# A nanobody against Moraxella cuniculi acetyltransferase YpeA

The surface of YpeA that this nanobody covers is mostly β-strand, bordered by loops. It offers a hydrophobic patch built around two phenylalanines, several acidic side chains and a few arginines. These binding calls, like the structures behind them, come from prediction, and nothing has been measured.

Target sequence: MVVILDGKTACQWHDLLVHLAYLEQSALPDDAWQVGSIKTMLGQFGAAVAVVVAAKPIDGAMRGDCLQGEAATMWLQQSLADNQLSIVAYCLFQVVFETAEIHRIGTHPDYHRRGLATRLMTAVNQSVAAAGAERLLLEVRADNVAAIGLYQRQGFEPIDVREGYYRTDDGQSVDALIMQQRIHD

Starting nanobody: QVQLQESGGGLVQAGGSLRLSCAASGRTFSDYSTGWFRQAPGKEREFVAAISAKSGKTYDADSVKGRFAISRDNAKNTVYLQMNSLKPEDTAVYYCAAVRYLRFIESPDRYDYWGQGTQVTVSS

Numbering is sequential along each chain, not by an antibody scheme. At the start, the binder's CDR2 rests on target Phe45, Phe97 and Glu98, while CDR3 stretches from those phenylalanines across the strands to target Asp160 and Arg162. Each mutant is made from the running best, initially this design, and compared with it.

## Y101F and F104Y

Bearing Y101F and F104Y, the binder is predicted to bind about as strongly as before. Without its hydroxyl, CDR3 residue 101 loses target Asp160 and Ile178 but still packs against Leu137 and Ile159. Binder Tyr104 keeps most of the old ring's contacts. The hydrogen bond to target Asp160 looks dispensable, and the starting design stays.

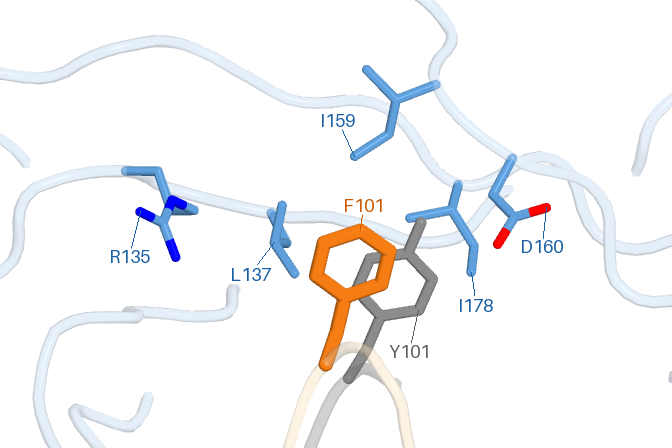
Y101F beside target Leu137, Ile159 and Asp160, with the old side chain gray, the new one orange and target residues blue. Throughout, dashed lines are the polar contacts of just the one model drawn; the description keeps to bonds found in a majority of the models.

## S55H, R100H and Y101V

Where S55H, R100H and Y101V are made, predicted affinity falls sharply. Binder Ser55 originally hydrogen-bonds to target Glu98, while Arg100 and Tyr101 both engage target Asp160. The mutant has no reliable pose, so the damage cannot be located, though valine is plausibly too short to replace the ring.

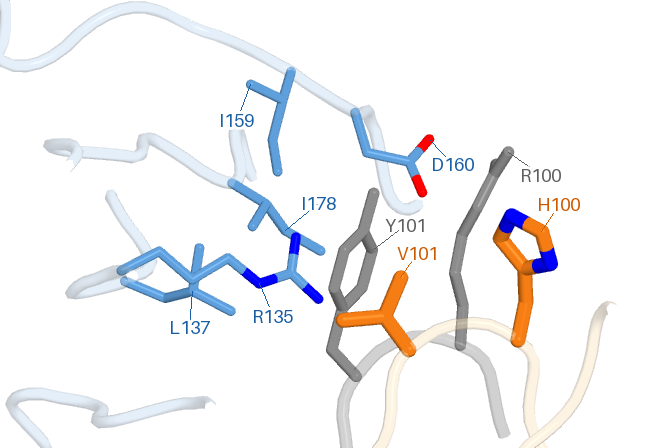
Y101V and R100H near target Leu137, Ile159 and Asp160.

## S52V, R103K and F104Y

In the S52V, R103K and F104Y mutant, modelled recognition is far poorer, and no convincing complex forms. In the running best, binder Ser52 touches target Phe97, and Arg103 bridges target Glu101 and Glu139. Since F104Y has already been tolerated, suspicion falls on the branched valine or on lysine, which lacks arginine's broad, forked tip.

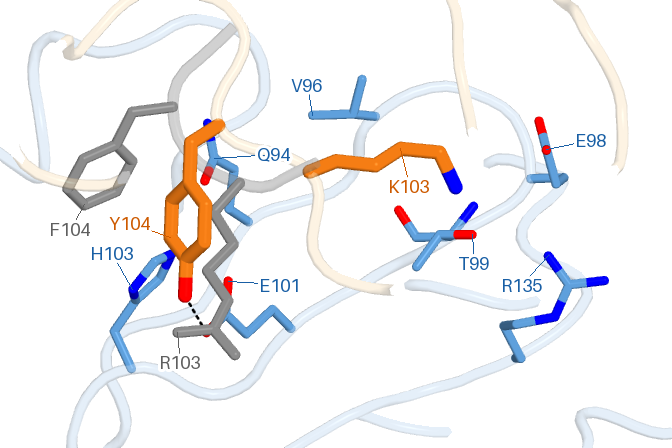
R103K and F104Y near target Gln94, Glu101 and His103.

## R103S, I105L and D112E

Carrying R103S, I105L and D112E, the binder is predicted to outperform the running best, and all three mutations are kept. Binder Ser103 gives up both salt bridges, Leu105 retains only target Phe45 from the hydrophobic patch, and Glu112 loses the pairing with target Arg162. Removing binder Arg103 may ease repulsion from that same arginine, but the contacts do not really explain the gain.

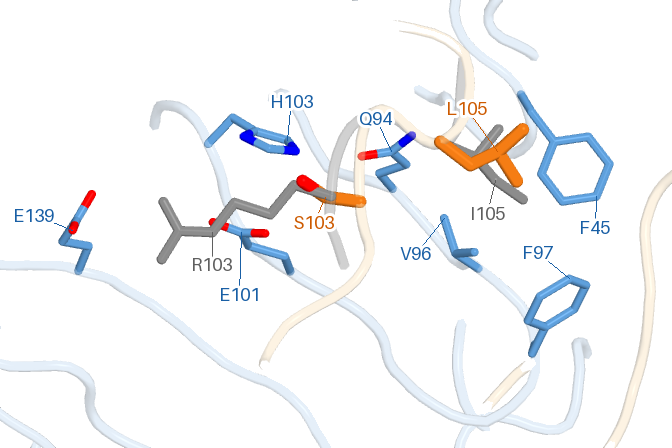
R103S and I105L with target Phe45, Phe97, Glu101 and Glu139.

## Y59W and Y101R

Modelling Y59W and Y101R suggests much poorer binding, with no dependable pose. Binder Tyr59, in CDR2, normally lies against target Phe45 and Phe97, where tryptophan may be too large. Binder Arg101 would bring a charge to the greasy spot formed by target Leu137 and Ile159. Either could be responsible.

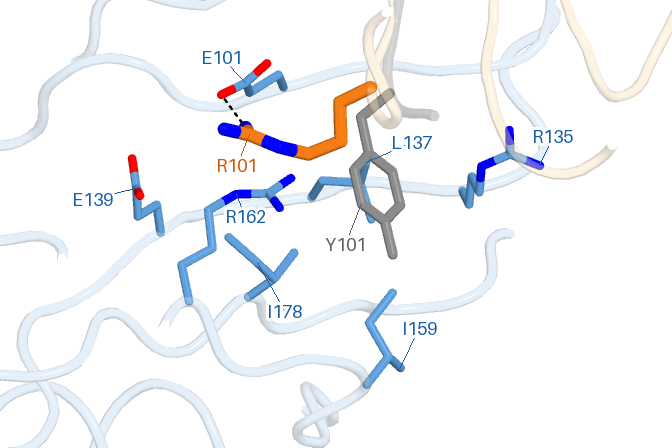
Y101R among target Arg135, Leu137, Ile159 and Arg162.

## S55Y, T58F and S107N

With S55Y, T58F and S107N, the binder is expected to bind less strongly. Binder Tyr55 trades serine's hydrogen bond to target Glu98 for one to Glu134, while Phe58 and Asn107 contribute little. Despite new polar contacts elsewhere, binder Leu102 leaves target Val96 and Phe97, and Leu105 leaves target Phe45. That lost hydrophobic packing may be the cost.

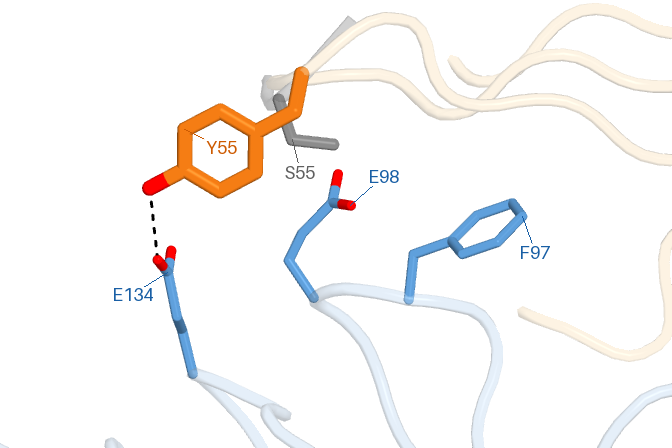
S55Y beside target Phe97, Glu98 and Glu134.

## S55K, F104Y and S107I

Where S55K, F104Y and S107I are introduced, computed affinity drops steeply. Binder Lys55 forms a salt bridge with target Glu134, Tyr104 packs as phenylalanine did, and Ile107 finds no steady partner. Binder Arg110 gains salt bridges too, but Ser52 and residue 55 both lose hydrogen bonds to target Glu98. Added charge pairs apparently do not compensate.

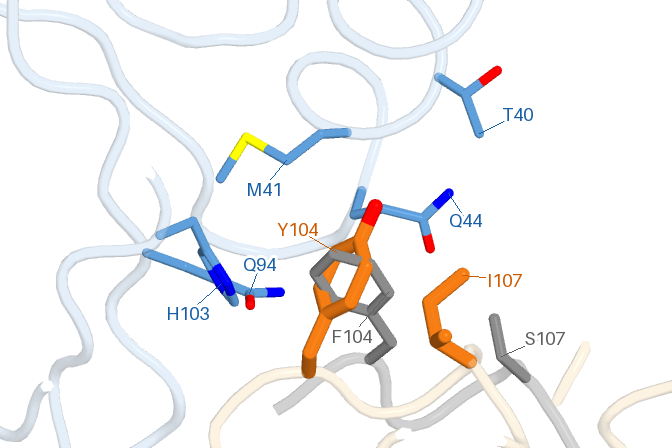
F104Y and S107I near target Met41, Gln44 and His103.

## S52Y, Y101F and F104T

In the S52Y, Y101F and F104T mutant, predicted recognition is far below the running best, and the pose is uncertain. Binder Ser52 sits against target Phe97 and Glu98, where tyrosine may not fit. Binder Thr104 removes a ring from target Met41, Gln44 and His103. Y101F, tolerated earlier, is the least likely cause.

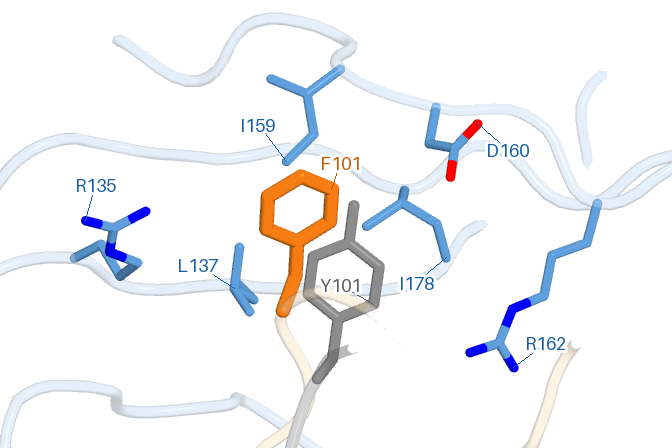
Y101F near target Leu137, Ile159 and Asp160.

## R100E and L102F

The binder carrying R100E and L102F roughly matches the running best in predicted binding, without replacing it. Binder Phe102 covers target Val96 and Phe97 as leucine did. The charge reversal at binder position 100 removes a salt bridge to target Asp160, and Tyr101 also lets go of that aspartate and of target Ile159. Again, Asp160 seems optional.

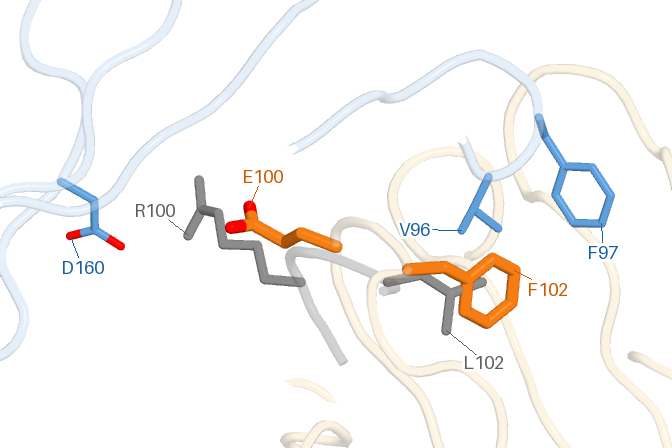
L102F and R100E with target Val96, Phe97 and Asp160.

## S55T, S107I and R110E

Evaluating S55T, S107I and R110E predicts much weaker binding. Binder Thr55 keeps the hydrogen bond to target Glu98, and Ile107 only grazes target Gln44, as serine did. The contacts reveal little, but binder Arg110 lies near target Glu101, so a glutamate there may be repelled.

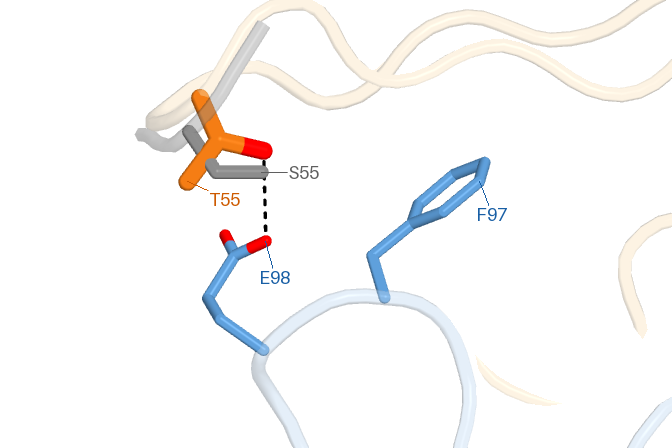
S55T beside target Phe97 and Glu98.

## S55F and L102I

Bearing S55F and L102I, the binder is predicted to bind far less strongly and has no settled position on the target. Phenylalanine cannot supply binder Ser55's hydrogen bond to target Glu98. Isoleucine, branching closer to the backbone than leucine, may also sit awkwardly on target Val96 and Phe97.

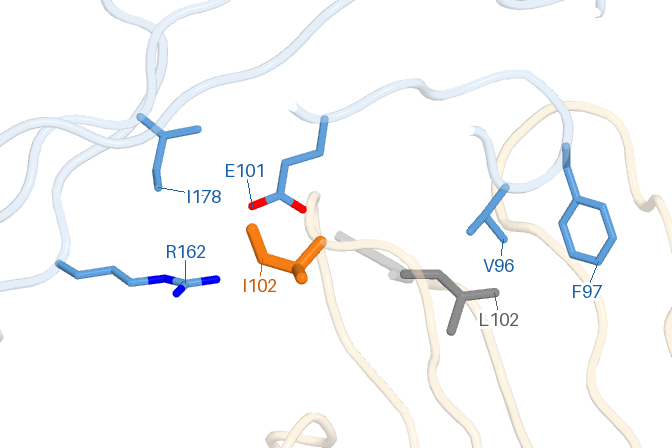
L102I, laid onto the earlier design's pose, near target Val96 and Phe97.

## Y101S, F104Y and L105K

Where Y101S, F104Y and L105K are combined, predicted affinity plunges and no trustworthy pose remains. Binder Ser101 removes the ring from target Leu137 and Ile159, and Lys105 puts a charge where leucine meets target Phe45. Two hydrophobic contacts are probably compromised at once.

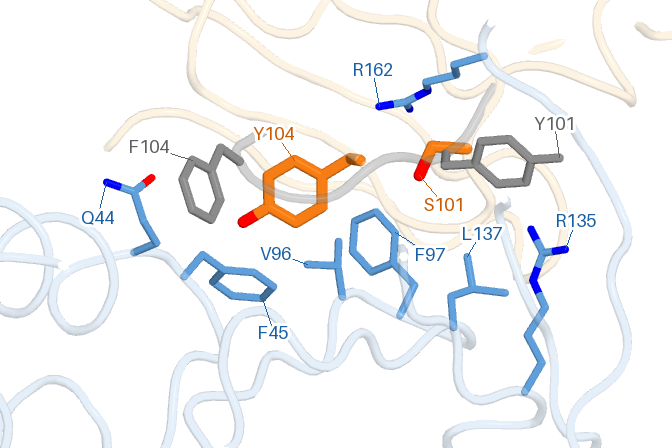
Y101S and F104Y, laid onto the earlier design's pose, with target Gln44, Phe45 and Leu137.

## S103R and F104G

In the S103R and F104G mutant, computed recognition improves, making this the running best. Restored binder Arg103 again bridges target Glu101 and Glu139. Gly104 gives up the ring's packing, and Tyr101 releases target Asp160, but binder Leu105 now also reaches target Val96 and Phe97, and Glu106 hydrogen-bonds to the backbone of target Phe45. Glycine may let the loop settle closer, though neither mutation is tested alone.

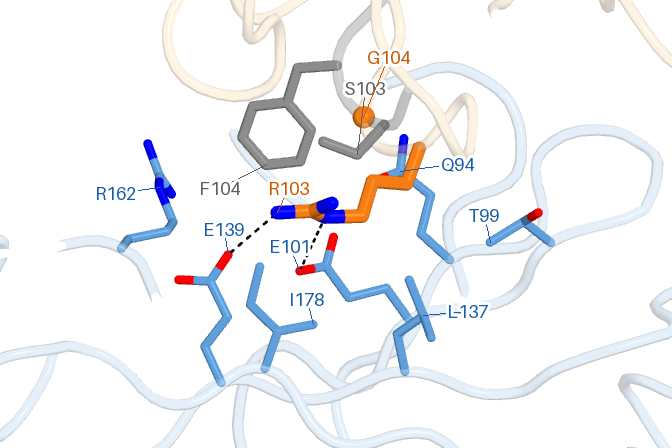
S103R and F104G near target Gln94, Glu101, Glu139 and Arg162.

## S55H, K57V and G104F

Carrying S55H, K57V and G104F, the binder is predicted to fall far short of the running best, with no credible pose. The mutations replace binder Ser55 at target Glu98 and shorten Lys57, which lies along target Phe97. Binder Phe104 has been accommodated before, so the CDR2 changes are the likelier cause.

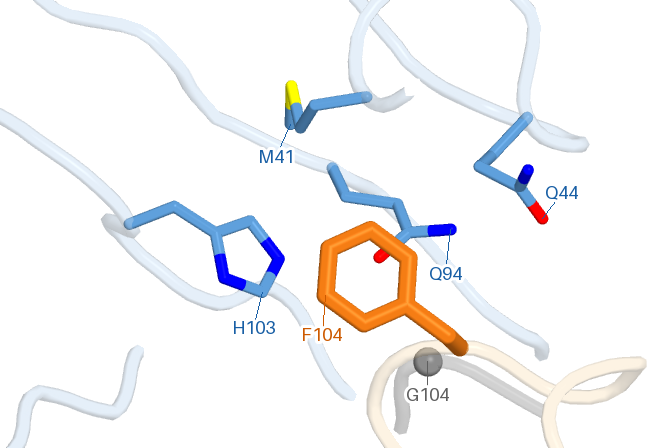
G104F near target Met41, Gln44, Gln94 and His103.

## L102S, G104L and L105Y

Modelling L102S, G104L and L105Y suggests essentially unchanged binding, and the running best stands. The CDR3 residues exchange roles: Leu104 takes over target Val96 and Phe97, Ser102 hydrogen-bonds to target Glu98 and Thr99, and Tyr105 to target Glu101. Covering the patch seems to matter more than which residue covers it.

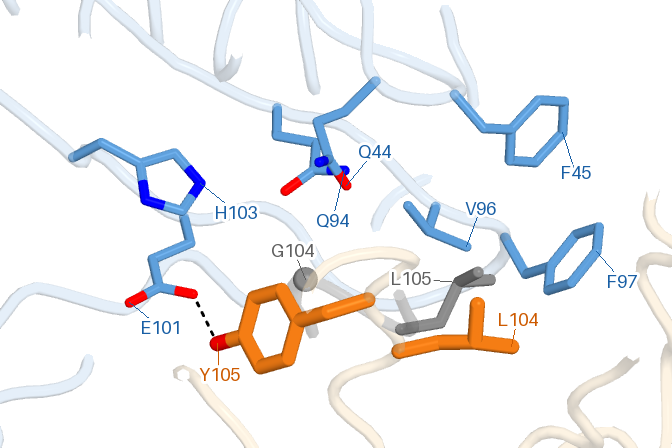
L105Y and G104L with target Phe45, Val96, Phe97 and Glu101.

## S55D, L105Y and D109T

With S55D, L105Y and D109T, the binder is expected to bind much less strongly, and its placement is unresolved. Binder Asp55 would face the like charge of target Glu98. Tyr105 now comes without Leu104 to cover the patch, and Thr109 replaces an aspartate that hydrogen-bonds to target Arg162 and Tyr165. Any of these could contribute.

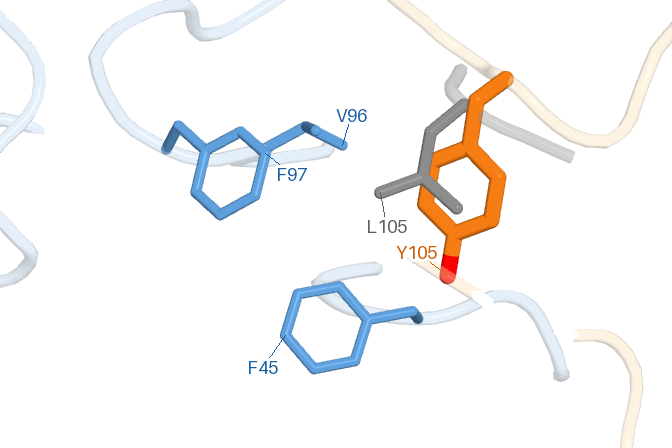
L105Y beside target Phe45, Val96 and Phe97.

## S52G and D109V

Where S52G and D109V are made, modelled affinity declines sharply. Binder Gly52 loses the hydrogen bond to target Glu98 and only brushes Phe97, while Val109 holds neither target Arg162 nor Tyr165. Binder Leu105 also slips off target Phe97. The interface appears to loosen at both ends.

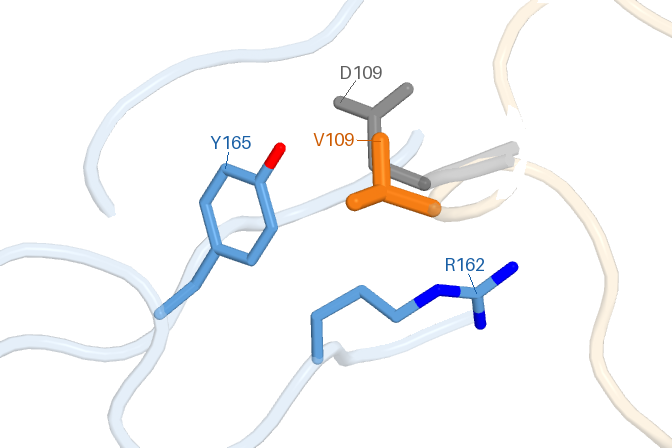
D109V near target Arg162 and Tyr165.

## K57T, Y101F and R103S

In the K57T, Y101F and R103S mutant, predicted recognition is far poorer. Binder Thr57 and Phe101 keep their predecessors' packing, but Ser103 replaces two salt bridges with a hydrogen bond to target Glu101. Binder Ser55, Glu106 and Asp109 also lose hydrogen bonds. Since Ser103 featured in an earlier gain, its effect probably depends on the surrounding loop.

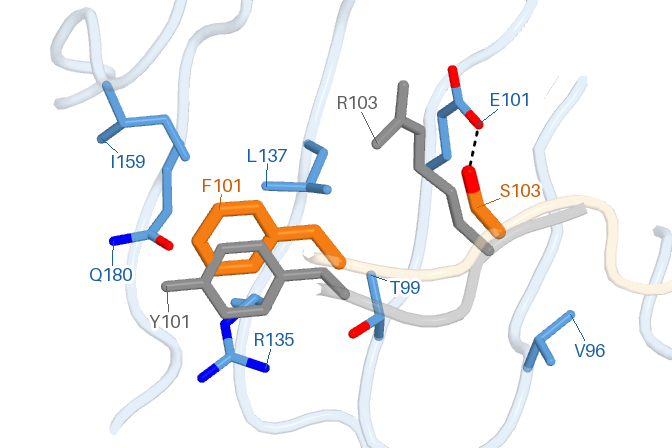
R103S and Y101F with target Glu101, Arg135, Leu137 and Ile159.

## The final design and what YpeA wants

The overall best carries F104G, I105L and D112E, with Arg103 restored. It is predicted to bind far better than the start, with moderate confidence in its interface.

Final nanobody: QVQLQESGGGLVQAGGSLRLSCAASGRTFSDYSTGWFRQAPGKEREFVAAISAKSGKTYDADSVKGRFAISRDNAKNTVYLQMNSLKPEDTAVYYCAAVRYLRGLESPDRYEYWGQGTQVTVSS

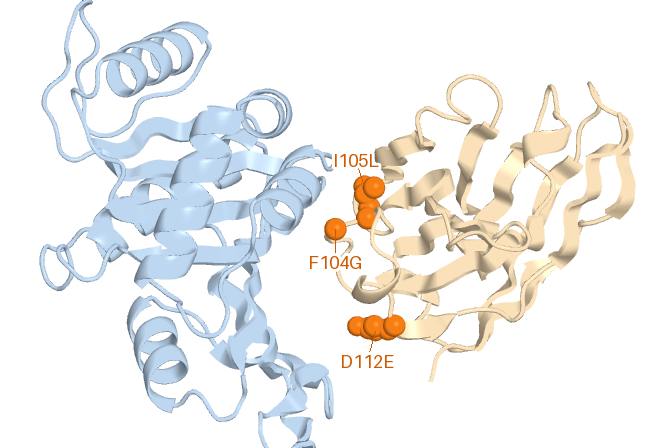
The final complex, with the target pale blue, the binder pale orange and side chains that differ from the start as orange spheres.

The predictions favor hydrophobic cover over target Phe45, Val96 and Phe97, supplied here by binder Leu102 and Leu105, with Lys57 and Tyr59 alongside. They favor an aromatic ring at binder position 101, against target Leu137 and Ile159, while contact with target Asp160 appears optional. With glycine at binder position 104, they favor Arg103 facing target Glu101 and Glu139, supported by Arg110, and Asp109 at target Arg162 and Tyr165.

In CDR2, they favor small hydroxyl side chains at positions 52 and 55, beside target Glu98. Every mutant replacing either serine fares worse, although other mutations always accompany the change. The predictions argue against bulk at those two positions, binder acids facing the target's glutamates, small or charged residues at position 101, and trading away hydrophobic cover for extra polar contacts.